Side-chain changes in a minibinder against a Paenibacillus AhpC/TSA family protein

The starting design is a 63-residue minibinder that rests its opening loop and first two helices on a mostly helical patch of its target, an AhpC/TSA family protein from Paenibacillus. All structures and effects on binding described here are computed predictions, not laboratory measurements.

Target sequence: MVNDAGVLKNSHMKFFKSPRNFNVEAGDYFKNFVVNESGLKMYDLIKREHLLAIFLSIDCPTCEDSLHIIDSYSLKKPDVNIAVFINADDVTTQLLNDYYKGRIFISSVGKERMKDELQVFSFPRGFMLNKYGQVLRSEVCGADFAMDMLLMPLRKLSI

Starting design: QPFNPLRLIKELKRMVLELDEMAAVLRAFRDNPELREQYDETVEKIRPIAERRNRARGIVPAN

Computed backbone of the complex, before any changes:
Amino acid sequence: MVNDAGVLKNSHMKFFKSPRNFNVEAGDYFKNFVVNESGLKMYDLIKREHLLAIFLSIDCPTCEDSLHIIDSYSLKKPDVNIAVFINADDVTTQLLNDYYKGRIFISSVGKERMKDELQVFSFPRGFMLNKYGQVLRSEVCGADFAMDMLLMPLRKLSI
Amino acid sequence: QPFNPLRLIKELKRMVLELDEMAAVLRAFRDNPELREQYDETVEKIRPIAERRNRARGIVPAN
Repeated sequence: MVNDAGVLKNSHMKFFKSPRNFNVEAGDYFKNFVVNESGLKMYDLIKREHLLAIFLSIDCPTCEDSLHIIDSYSLKKPDVNIAVFINADDVTTQLLNDYYKGRIFISSVGKERMKDELQVFSFPRGFMLNKYGQVLRSEVCGADFAMDMLLMPLRKLSI
Repeated sequence: QPFNPLRLIKELKRMVLELDEMAAVLRAFRDNPELREQYDETVEKIRPIAERRNRARGIVPAN
């Protein structure tokens, strides 16, 4: 019984990722989830070999600032392909999507779905995806600096 | 305060506007930079108009 009694719980834990390892990290593939009731999927939004995916919640104060920053970047860098997934009601989401039509794709994703299905636990959160849905970079993105870091992979890809 | 369409949507909901009315206001702000630059003043001009329309329709504000 040496292996059973002598094997600490910690030795079993090295085969399981910590809660930190459940985060979506650079190199991981983001889930190709259904983004709205039309059946559109996440990877269908990938254009020009990338997607900048931003996750927001209406009850997150810094997420209003993030949306303002994203709006500014969409005007400065119109070739950056941006999607915003927000925990908000359908009316809010529809109005935002109509406001940004042609510049920023906006869809509603519930907070529990973000947590349980997508492993997005904090807001505002951004991911730069390549054409395969692989995460090139991830940031907590409430500031201009974070947006610059999220965009950095596009400079490397456009060689 | 810099313009933010999410903040504007929250204010329009508090005014108990219909969806089509909120969409029209948002389009006006999108298409007219002067409205965005004068956000607080513009919102305060909209509020009494919305209140008058709601009274005529029998709608009581949420607040």

The binder's loop runs past target E64 and H68. Its first helix combines nonpolar contacts with salt bridges to target E64 and D89, while its second lies over target L95 and Y99. Each step changes binder residues in the parent, the best design so far.

1. What do N4I and R30Y do, when N4 hydrogen-bonds to the target's E64 backbone, and R30 to its D98 backbone while touching its Y99? The pair is far inferior by the score. Both bonds disappear, as does binder K10's salt bridge, although new contacts include a hydrogen bond from Y30 to target D71. The losses probably outweigh the gains, but neither change can be singled out.

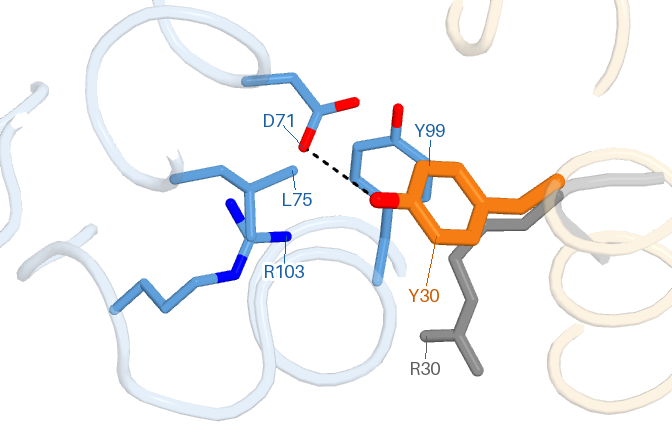
R30Y near target D71 and Y99, with the parent overlaid on the new pose, the old side chain gray, the new one orange and target residues blue. Here and below, any dashes link polar atoms that lie close in one sampled model; the description keeps to bonds found in a majority of the models.

2. How does K13Y fare, replacing a lysine that forms a salt bridge with target D89 and a hydrogen bond with target T92? By the score it is far inferior, and the binder cannot be placed reliably. The likely cost is the lost positive charge opposite the aspartate.

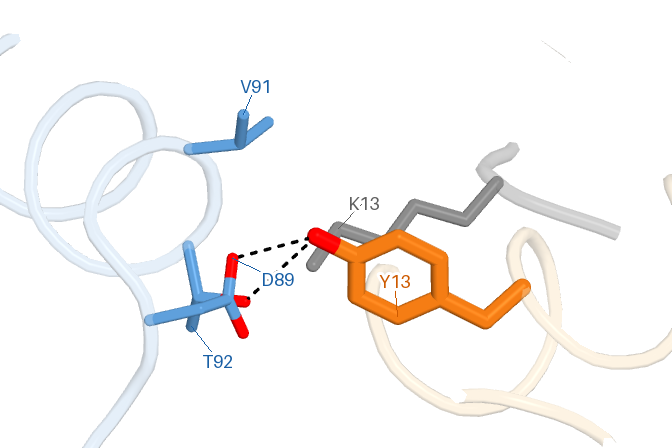
K13Y beside target D89, V91 and T92.

3. What follows from F3Y and L6A, where F3 touches target Y99 and bonds through its backbone to target H68, and L6 meets target I58 and E64? The variant is greatly inferior by the score, with an uncertain pose. Alanine may leave a gap, though tyrosine's added hydroxyl could also matter.

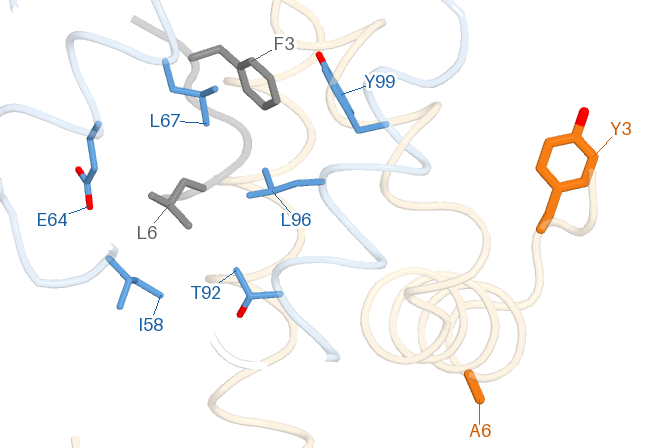
L6A and F3Y overlaid on the parent's pose, near target I58, E64 and Y99.

4. P5 sits against target Y99 and Y100, and L26 against target L95 and Y99, so what comes of P5W with L26Q? The result is far inferior by the score. No dependable pose emerges, perhaps because tryptophan crowds the tyrosines or glutamine is too polar for its neighbors.

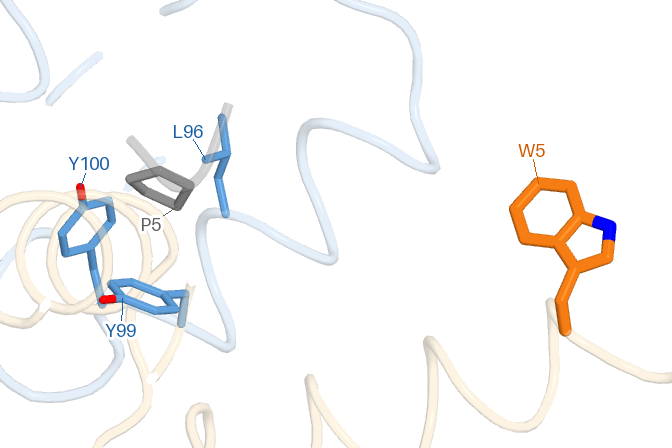
P5W overlaid on the parent's pose, by target L96, Y99 and Y100.

5. What about P5Y at that same tyrosine contact, together with P2Y, where P2 only grazes target H68? This pair is much inferior by the score. Y2 finds no lasting partner, while Y5 touches target L67 and Y99 and hydrogen-bonds to target D71 and Y99. The binder shifts and its N4 loses the bond to target E64, suggesting that a large ring fits poorly in the original arrangement.

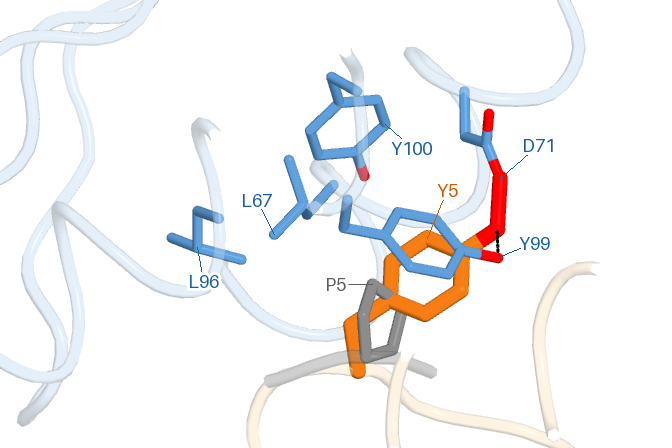
P5Y among target L67, D71, Y99 and Y100.

6. How does M22V affect a position that leans on target L95? It leaves the design far inferior by the score. Valine only brushes the leucine, so methionine's reach appears to matter.

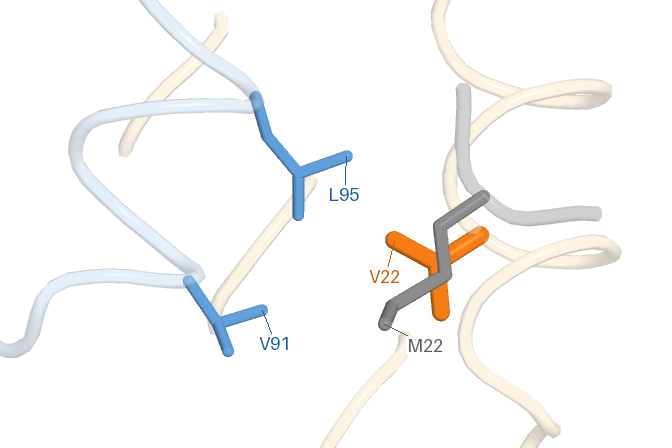
M22V near target V91 and L95.

7. What happens with L6V alone, at the contact with target I58 and E64? By the score, the variant is greatly inferior. V6 meets target L67 and L96 instead, and its shorter side chain probably cannot fill the space as leucine does.

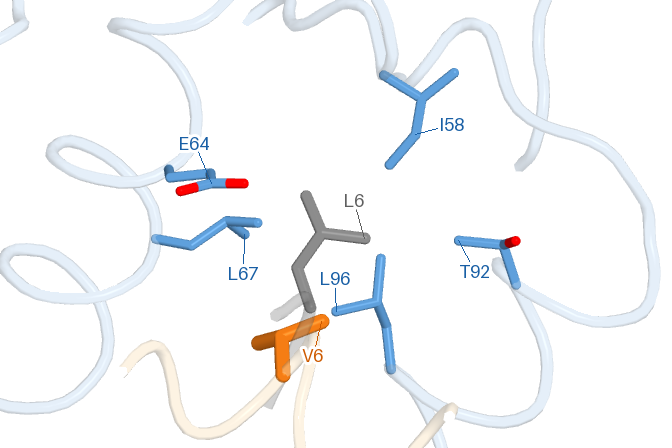
L6V amid target I58, E64, L67 and L96.

8. Where does K13L lead, given the lysine's bonds to target D89 and T92? It proves far inferior by the score, and its placement is unclear. Leucine can form neither side-chain bond, which likely explains the drop.

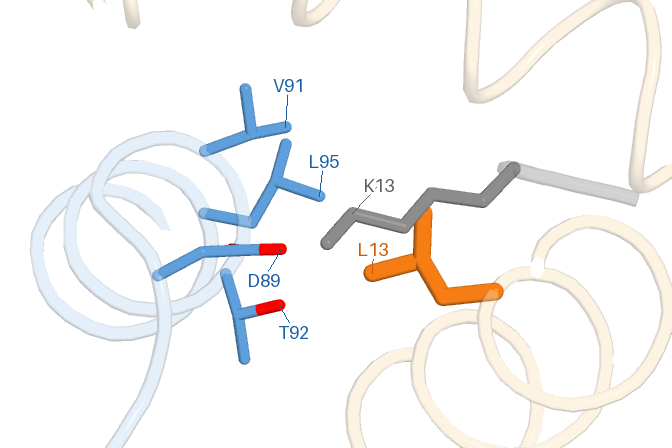
K13L alongside target D89, T92 and L95.

9. Does R53L matter, in the fourth helix, where R53 has no stable target contact? The design is far inferior by the score and lacks a trustworthy pose. Interface contacts do not explain this, though an effect on the binder's own fold is possible.

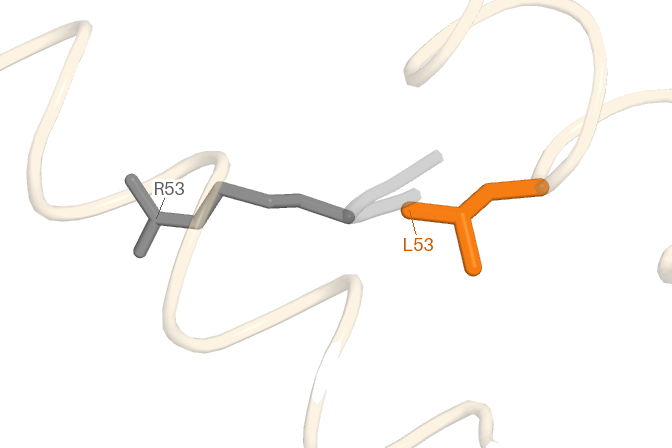
R53L overlaid on the parent's pose, with no target residue close enough to draw.

10. What do L26V and V60T bring, when L26 touches target L95 and Y99, and V60 lies in a loop without a steady target partner? The pair is superior by the score and becomes the parent. V26 keeps both contacts, and T60 gains none. A compact nonpolar residue may fit better at 26, or threonine may suit the loop, but the contacts do not settle which change helps.

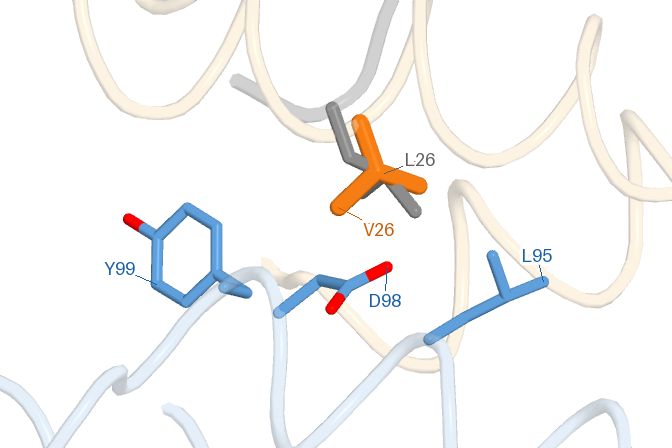
L26V next to target L95, D98 and Y99.

11. What is the effect of N4S, where asparagine touches target E64 and hydrogen-bonds to its backbone? Superior by the score, this change is carried forward with L26V and V60T. Serine keeps both interactions. Binder P5 trades target L96 for L67, binder L6 reaches target I86, and binder R7 settles against target E64. A smaller hydrogen-bonding residue may let the first helix seat more snugly.

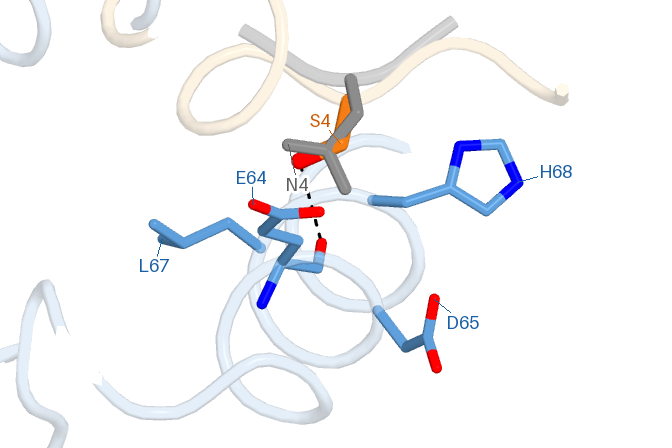
N4S beside target E64, D65, L67 and H68.

12. With P5 now against target L67, Y99 and Y100, and L6 against target C63, E64, L67 and I86, how do P5K and L6N fare? Together they are far inferior by the score. The pose is unresolved, plausibly because charged or polar groups are costly to bury in this largely nonpolar patch.

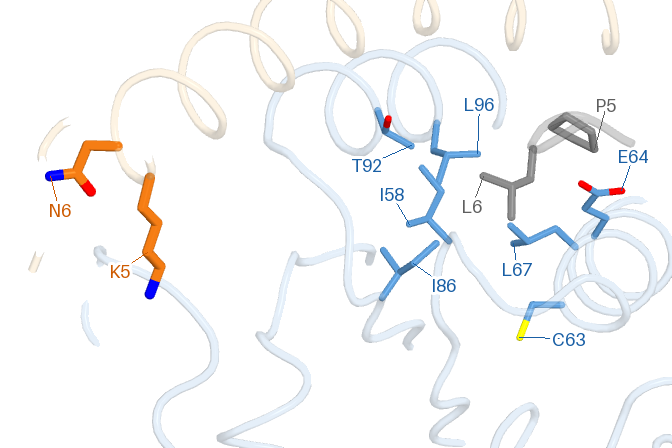
L6N and P5K overlaid on the parent's pose, near target C63, E64, L67 and I86.

13. What does K10N do, when K10 lies against target I58, hydrogen-bonds to its backbone and forms a salt bridge with target E64? The design is much inferior by the score, with no reliable placement. Shorter and neutral, asparagine probably cannot serve both partners.

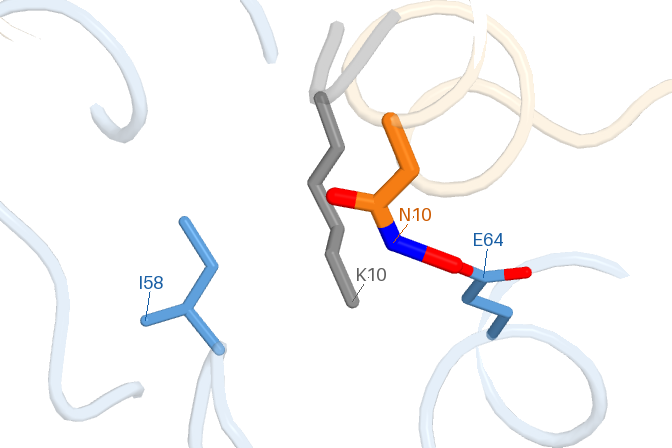
K10N near target I58 and E64.

14. How does P5N alone play out at the contact with target L67, Y99 and Y100? By the score it is far inferior, and the pose is doubtful. Proline's compact nonpolar ring likely suits both this patch and the start of a helix.

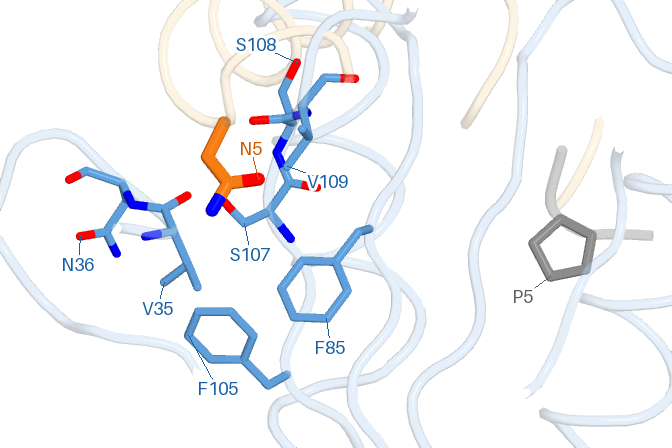
P5N overlaid on the parent's pose, with target V35, N36, F85 and F105 among the residues drawn.

15. What comes of S4P and K10V, where S4 bonds to the target's E64 backbone and K10 engages target I58 and E64? The variant is inferior by the score. P4 touches target E64 without that bond, and V10 merely skims target I58. Binder L6 and R7 gain backbone bonds to target E64, but binder F3 loses its bond to target H68, and binder P5 leaves both target tyrosines. The new bonds may compensate only partly.

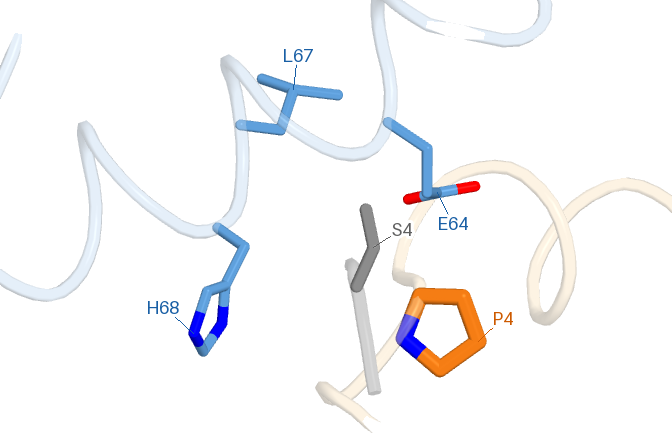
S4P by target E64, L67 and H68.

16. What do L19F and V26F accomplish, when both old residues touch target L95 and V26 also touches target Y99? The outcome is inferior by the score. F19 adds target V91 and Q94 to its contacts, and F26 keeps valine's partners. One or both rings may be too bulky for a comfortable fit.

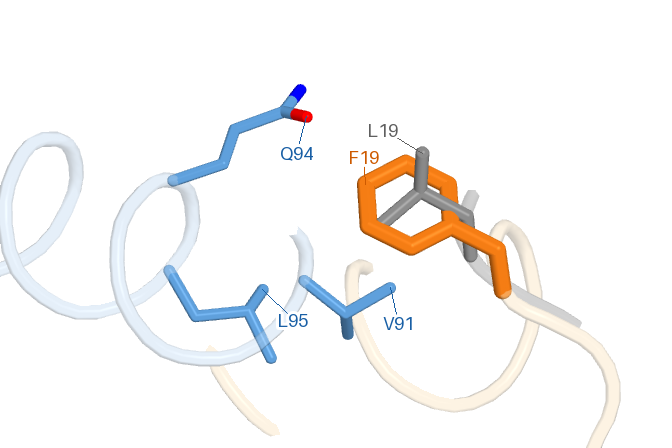
L19F near target V91, Q94 and L95.

17. Does P48I make a difference, at a fourth-helix position with no persistent target contact? It is about level by the score, so the parent stays. Isoleucine likewise finds no lasting partner, and small contact gains elsewhere seem to count for little.

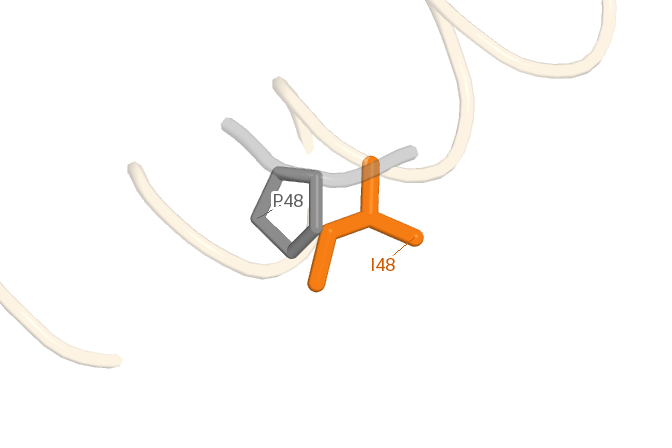
P48I, with no target residue near enough to show.

18. How does K13V fare in place of the lysine bonded to target D89 and T92? It is far inferior by the score and cannot be positioned with confidence. Tyrosine, leucine and valine all do poorly here, pointing to a need for lysine's charge and reach.

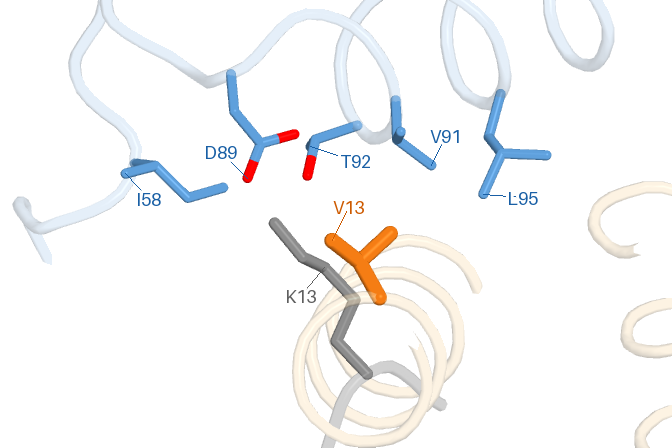
K13V among target D89, V91, T92 and L95.

The best design overall comes from step 11 and carries N4S, L26V and V60T. It is far superior to the start by the score, and its interface is predicted with confidence.

Final design: QPFSPLRLIKELKRMVLELDEMAAVVRAFRDNPELREQYDETVEKIRPIAERRNRARGITPAN

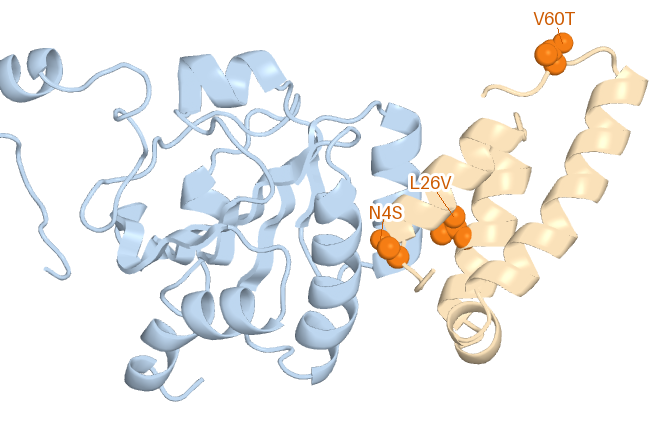
The final complex, with the target pale blue, the binder pale orange and the N4S, L26V and V60T side chains as orange spheres.

Against this target, the predictions favor closely fitted nonpolar contacts bordered by positive charges. The binder does best with proline at 5 against target L67, Y99 and Y100, leucine at 6 reaching target I86, and methionine at 22 reaching target L95. Binder I9, L19 and V26 also cover that leucine, though none is tested alone. Lysines at 10 and 13 pair with target E64 and D89, and a small hydrogen-bonding serine at 4 meets the target's E64 backbone.

For predicted binding, avoid neutralizing those lysines, shortening binder L6 or M22, placing bulky or polar residues at 5, or enlarging 19 and 26 together. The predictions also favor keeping binder R53, although it has no steady contact with the target.